The target, a Nudix hydrolase domain-containing protein from Flavobacteriales, ends in a phenylalanine. This residue offers a binder two things at once: an aromatic ring to pack against and a backbone available for hydrogen bonds.

Target sequence: MITQFNIRVYALAEHHGKILILKEPFMNQMIYKFPGGGLEFGEGTLDCLKREFKEELNLEIEEIEHLYTQEDFIETQMKPDKQLFLVYYKAKIKNIQDLKILDSNIEEIKWVKPKELNPNLFSLPVDKVVLKKLFF

The starting binder is an antibody Fv: VH: QVELVQSGAEVKKPGESLKISCKGSGYTSLFDQDGWVRQAPGKGLEWMGIIFFGNGDTRYSPSFQGQVTISADKSISTAYLQWSSLKASDTAMYYCARVRLGEGGEPKYYWGQGTLVTVSS VL: DIALTQPASVSGSPGQSITISCTGTSSDVEALDFVSWYQQHPGKAPKLMIYEVKKRPSGVSNRFSGSKSGNTASLTISGLQAEDEADYYCSSLVFTEITRVFGGGTKLTVL

A model of the two together, with the target as the first chain:
């Protein structure tokens, strides 16, 4: 039974015409995700996003704009007692020269153009929804 | 309240080149796109293609791939649609649309007034 | 390629409700989750009325609603008014190619 929320905040962060994505191991595969992480008690989504970029990548972000908040219920197969709730922002990276991979879970970072974003590379259903919203 | 202004109507002969423009107030993100839509007289809308303003990448409808060139000059917030050799079948109204992804994923469309292109001998 | 089929015309009287259909091929059922509807008055640029099947952009009257069943999307206009007389187009994103297609359009006449 679901007894907790797992609230996560992510950003589509740009620099020089490309978007930062992360390659991480997940269930015997390498997957892609956007930078971000779990909301902690005592912070809002913007503070969460800024904290995660600093902690994971030593990056500061600016021009942060809300992009999408999850509208549909999504079950997680890995943690059956938790319900995912996802919030996405657009942002610009301020200090790219200071980039450092500080999170041991991050295998690799990649810089991709919007048209190279393939939903099939992402594991989260909401990531796929967000990607489909980008094209007109 | 972004408003797009397209270049004026054109009367051309088959085989001539043409470049029409669409100017607006500016771009705010990498995902801002300019699209072009054709409407032949008395016919429906046809999606021609888009350009991502932040990096110049384009995508074309299969029907228009190789037939036109979409380009942009970010410094003056202007997109272009160009033919190297016009045909009579290119006679149509051409609309540009600038598309911005708003809060909650709502697409915000800003349309030009249309450019009528007439190609006849 | 995906094709979207609409009736050529529909008509209704002021105050009535009408529905315009948009039928896709079965191979593109997923694409119908991102159907949009556009209104176009003569000589004017199109205006977005509905996106993602049923969502209304800010500023669009709640008389306009969208729905989907199987491979058919529908635009419903309630309380018809004279200014609703226009051409209506459905549109869908073909995600695998990152391209968009329009239906053939439906002329709405308000009698």

Numbering is sequential along each chain. Binder residues are marked heavy or light, and all others belong to the target. Every structure and outcome here reflects how a predictive model sees the interface, and none comes from an experiment.

The terminal phenylalanine is F136. The site also includes a nonpolar patch of L12, I19, P114 and L134, and two lysine pairs, K113 with K115 and K132 with K133. Each step is compared with the baseline, the best design so far.

## Step 1: Heavy 30, 101 and 104

Predicted affinity for the heavy L30M + L101I + G104I variant goes down sharply. In the baseline, heavy L30 lies against I19 and P114, heavy L101 contacts L67 and F136, and heavy G104 grazes H66 and L67. The variant cannot be placed reliably on the target. Branched isoleucines may strain the heavy CDR3 loop, but no single swap can be blamed, and the baseline stands.

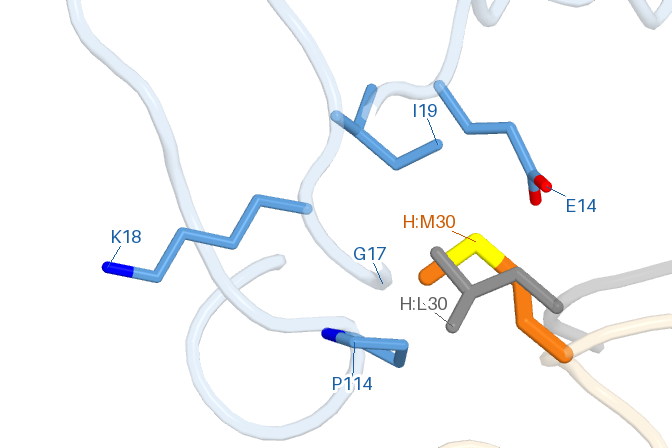
Heavy L30M is shown with the old side chain in gray, the new one in orange, and target E14, G17, K18, I19 and P114 in blue. Dashes in these pictures mark polar contacts in a single prediction; the text counts only contacts that most of the models share.

## Step 2: Heavy 30, light 95 and 98

With heavy L30I + light F95L + light I98V, affinity for the target will probably increase. Heavy I30 keeps most of the leucine's packing, though it gives up K18 and a backbone hydrogen bond to E14. Light L95 still meets P119 and K132 and adds a backbone hydrogen bond to N120, while light V98 stays on F135. Nearby, light D33 gains a salt bridge to K132.

Smaller nonpolar side chains may let the light chain settle closer. All three swaps enter the baseline and share the credit.

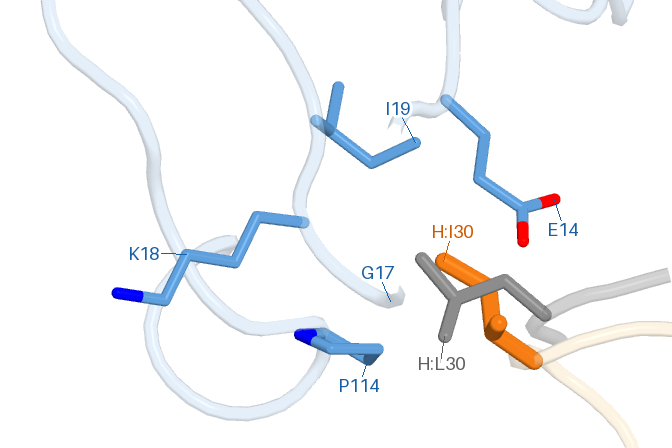
Heavy L30I is shown beside target E14, G17, K18, I19 and P114.

## Step 3: Heavy 107 and 109, light 31

As for heavy P107L + heavy Y109P + light A31L, the binder is predicted to bind better. Heavy P107 rests on F136, whereas its replacement spreads across K133, L134 and F135. Heavy P109 packs against F136, which the tyrosine only brushes, and heavy W47 and heavy I50 gain packing there too. Light 31 has no lasting contact in either form.

Although some other contacts lapse, the target's tail seems to find a better nonpolar enclosure. All three swaps carry forward.

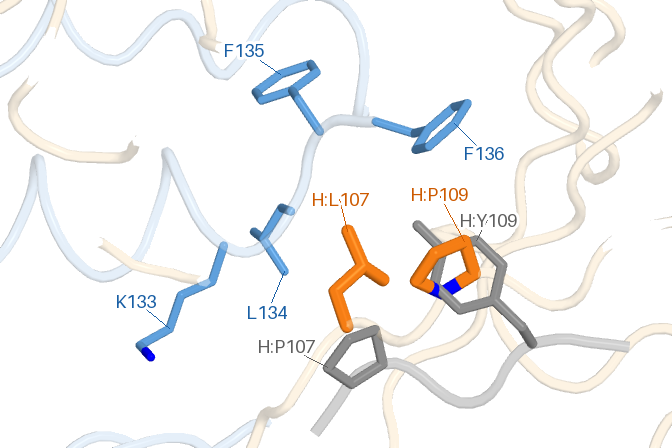
Heavy P107L + Y109P is shown with target K133, L134, F135 and F136.

## Step 4: Heavy 99

Predicted affinity for the heavy V99A variant goes up. Alanine contacts F136 just as valine does, and two contacts disappear: heavy W111 with F136, and light V98 with P119. The contacts therefore do not explain the gain, though a smaller side chain may ease crowding around the ring. Heavy A99 joins the baseline.

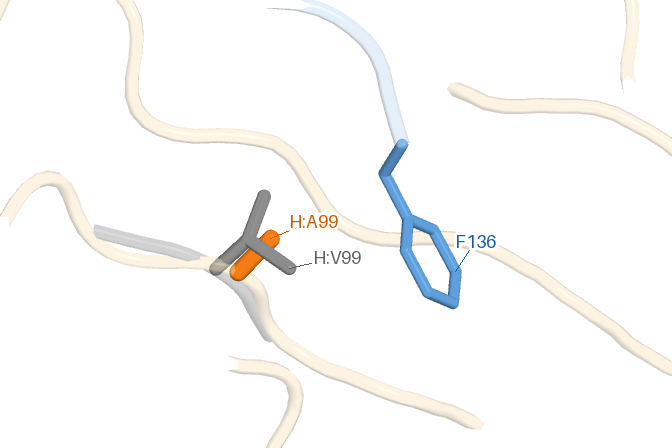
Heavy V99A is shown next to target F136.

## Step 5: Heavy 106

With heavy E106G, affinity will probably stay put. The glutamate only skims K133, while the glycine forms backbone-to-backbone hydrogen bonds with K133 and L134. However, heavy G105 loses its own backbone bond to L67, and the packing around F136 is reshuffled. Gains and losses plausibly cancel, and the swap is not kept.

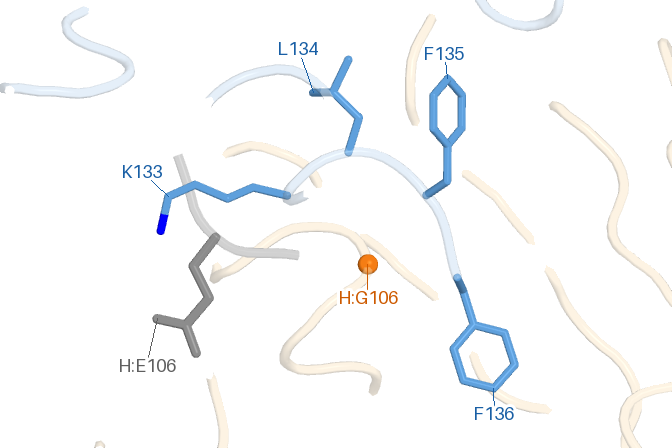
Heavy E106G is shown near target K133 through F136, with the old binder laid onto the new pose.

## Step 6: Heavy 31 and 105, light 30

As for heavy F31M + heavy G105R + light E30V, the binder is expected to bind far worse. In the baseline, heavy F31 covers I19, P114, L117 and L134, heavy G105 bonds to the L67 backbone, and light E30 forms a salt bridge with K132.

No dependable pose emerges for the variant. Losing a ring and a charge pair while adding arginine near a lysine-rich surface could each contribute. The baseline is unchanged.

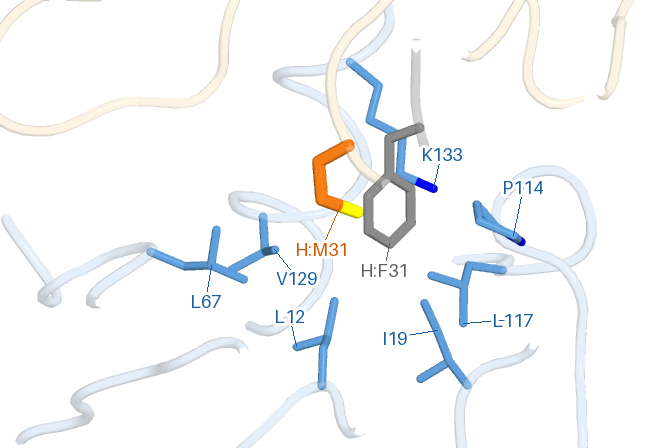
Heavy F31M is shown among target residues including L12, I19, P114 and L117.

## Step 7: Heavy 35, light 34 and 100

Predicted affinity for the heavy G35K + light F34I + light R100E variant drops steeply. Heavy K35 presses on F136, where glycine leaves room. Light F34 spans V129, K132 and K133, but isoleucine reaches only K132. Light R100 hydrogen-bonds to the F135 backbone and lies against F136, whereas glutamate hardly reaches the tail.

The pose shifts, and heavy Q33 and heavy I50 lose contacts with F136. The swaps together appear to disrupt the pocket for this residue, and none is kept.

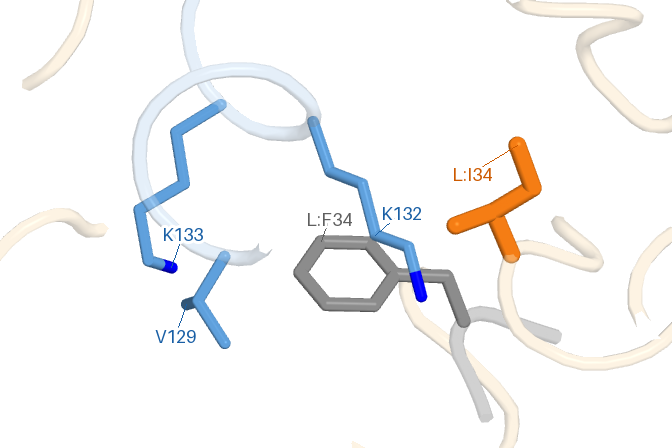
Light F34I is shown with target V129, K132 and K133.

## Step 8: Heavy 100 and 109, light 95

With heavy R100K + heavy P109Y + light L95F, affinity will probably decrease a great deal. Heavy 100 makes no stable contact either way, and heavy Y109 still meets F136. Light F95 keeps P119 and K132 but lacks the backbone hydrogen bond to N120, and light R100 loses its bond to F135.

Two of these swaps restore starting residues. Their larger rings may preserve packing while spoiling hydrogen-bond geometry, though the individual effects cannot be separated. The baseline holds.

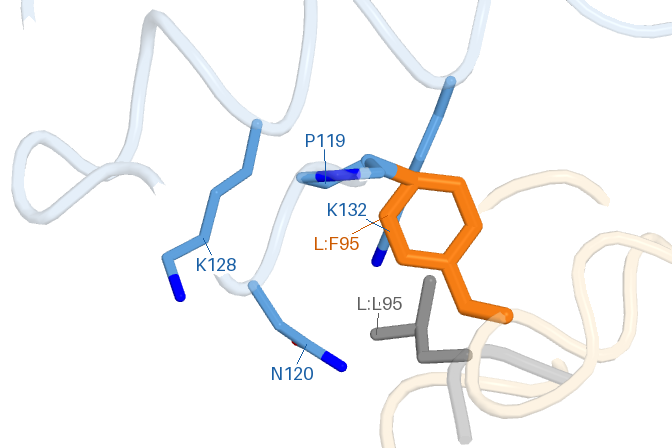
Light L95F is shown with target P119, N120, K128 and K132.

## Step 9: Heavy 35, 59 and 104

As for heavy G35T + R59E + G104L, the binder ends up with much weaker predicted binding. Heavy R59 lies along K115 in the baseline and hydrogen-bonds to its backbone. Heavy G35 sits at the edge of F136, and heavy G104 skirts L67, Y68 and K133.

The variant's placement is too uncertain to read. Glutamate might seem suited to a lysine, but it cannot donate a hydrogen bond as arginine does, and replacing the glycines may cost space or flexibility. The swaps are dropped.

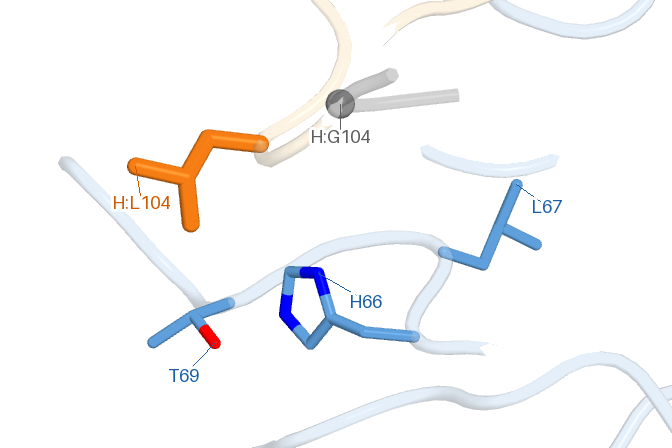
Heavy G104L is shown near target H66, L67 and T69.

## Step 10: Heavy 31 and 59, light 34

Predicted affinity for the heavy F31R + heavy R59S + light F34R variant falls a long way. The baseline has heavy F31 on the nonpolar patch, heavy R59 on K115, and light F34 across V129, K132 and K133. The variant has no trustworthy pose. Arginines probably suit neither the nonpolar patch nor the lysine pair, and serine may be too short to reach K115. The baseline remains.

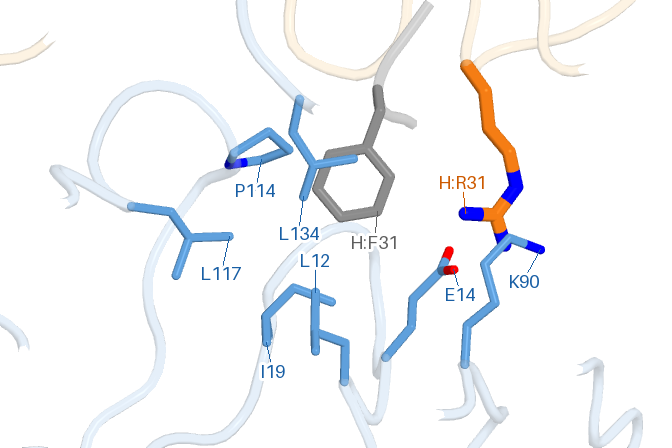
Heavy F31R is shown with target residues including L12, I19, P114 and L134, with the variant laid onto the earlier design's pose.

## Step 11: Heavy 53

With heavy F53P, affinity for the target will probably increase. Neither residue holds a contact with the target. Elsewhere, heavy W111 regains F136 and heavy F31 loses L117, which offers no clear explanation. Proline may act indirectly by shaping the loop that carries heavy F52. The swap enters the baseline.

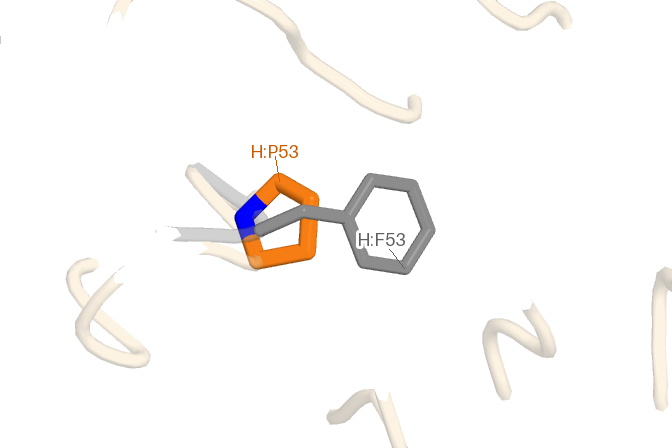
Heavy F53P is shown with no target residue close enough to be drawn.

## Step 12: Heavy 57 and 105, light 100

As for heavy D57W + heavy G105Y + light R100F, the binder is modelled as binding far worse. Heavy D57 normally sits against K113 and K115, forming a salt bridge with the former. Heavy G105 lightly touches L67 and K133, and light R100 holds F135 and F136.

The variant cannot be positioned with confidence. Three aromatic side chains add bulk while removing the groups behind a salt bridge and a hydrogen bond, any of which may matter. None carries forward.

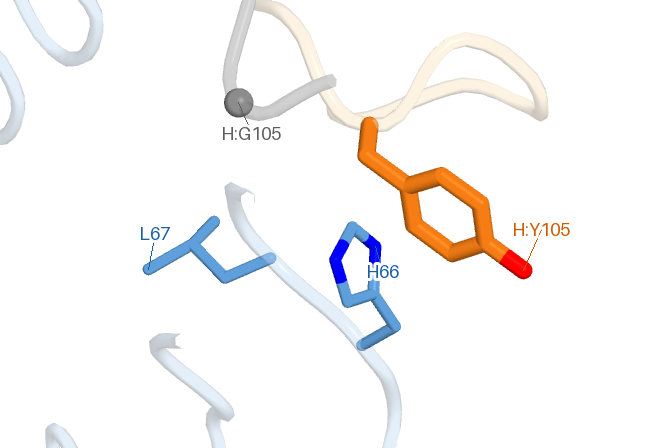
Heavy G105Y is shown beside target H66 and L67.

## Step 13: Light 96

Predicted affinity for the light T96M variant stays about the same. Threonine and methionine both make only glancing contact with N120, which suggests that this side chain contributes little. The baseline keeps threonine.

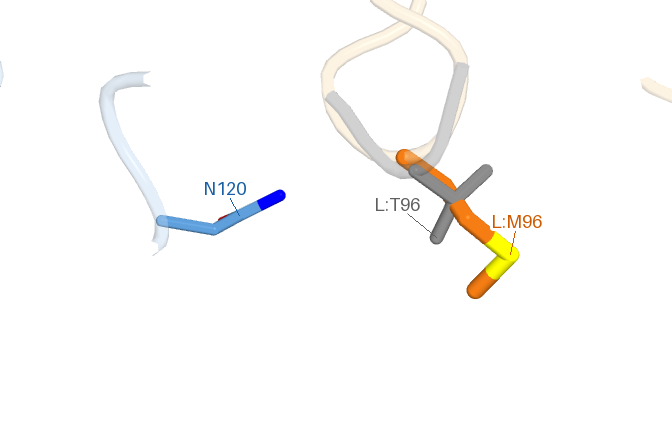
Light T96M is shown next to target N120.

## Step 14: Light 95

With light L95I, affinity will probably change little. Isoleucine retains K132 but gives up P119 and the hydrogen bond to N120, while heavy L101 picks up L134. The N120 bond thus looks dispensable, and its loss alone is unlikely to explain step 8. Leucine stays.

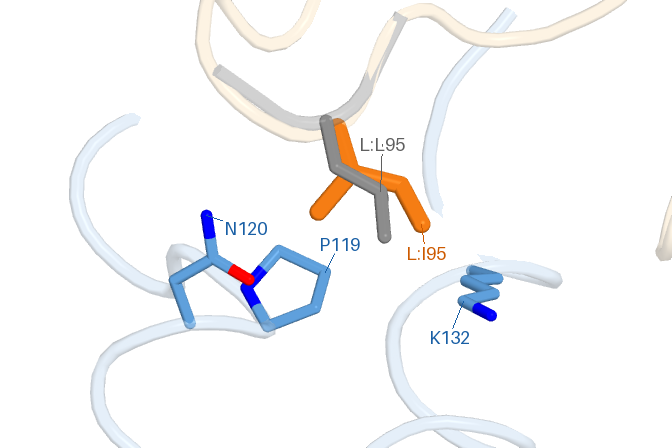
Light L95I is shown with target P119, N120 and K132.

## What the target wants

The best design is the baseline set in step 11, carrying heavy L30I + F53P + V99A + P107L + Y109P and light A31L + F95L + I98V. It is predicted to bind far better than the start, with a confidently modelled interface.

Final sequence: VH: QVELVQSGAEVKKPGESLKISCKGSGYTSIFDQDGWVRQAPGKGLEWMGIIFPGNGDTRYSPSFQGQVTISADKSISTAYLQWSSLKASDTAMYYCARARLGEGGELKPYWGQGTLVTVSS VL: DIALTQPASVSGSPGQSITISCTGTSSDVELLDFVSWYQQHPGKAPKLMIYEVKKRPSGVSNRFSGSKSGNTASLTISGLQAEDEADYYCSSLVLTEVTRVFGGGTKLTVL

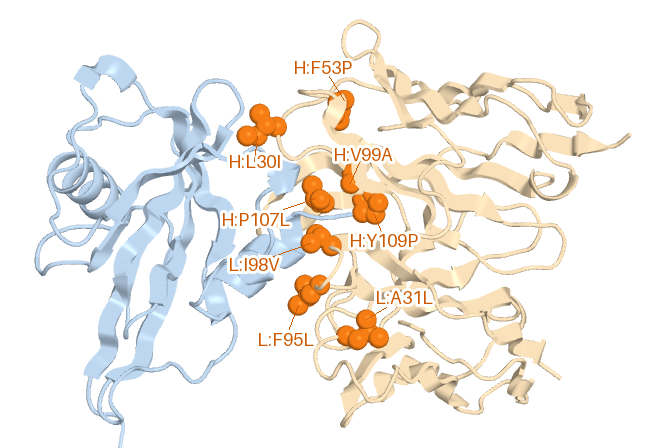
The whole final complex is shown with the target in pale blue, the binder in pale orange, and side chains that differ from the start as orange spheres.

The predictions favor a roomy nonpolar pocket for F136, with compact residues at heavy A99 and heavy P109 and walls formed by heavy W47, heavy I50 and heavy W111. Heavy L107 covers the neighboring L134 and F135, while heavy Q33, heavy W47 and light R100 hydrogen-bond to the tail's backbone.

Around this pocket, they favor nonpolar heavy I30 and heavy F31 on I19 and P114, aromatic light F34 across V129, K132 and K133, leucine or isoleucine at light 95, and proline away from the contact surface at heavy 53. Acidic heavy D57, light E30 and light E52 pair with K113, K132 and K133, respectively, and heavy R59 holds the K115 backbone.

They disfavor designs that replace the contacting phenylalanines, remove the charged partners, or enlarge the glycines at heavy 35, 104 and 105. These cautions come from combined swaps, so each is less certain for any one position.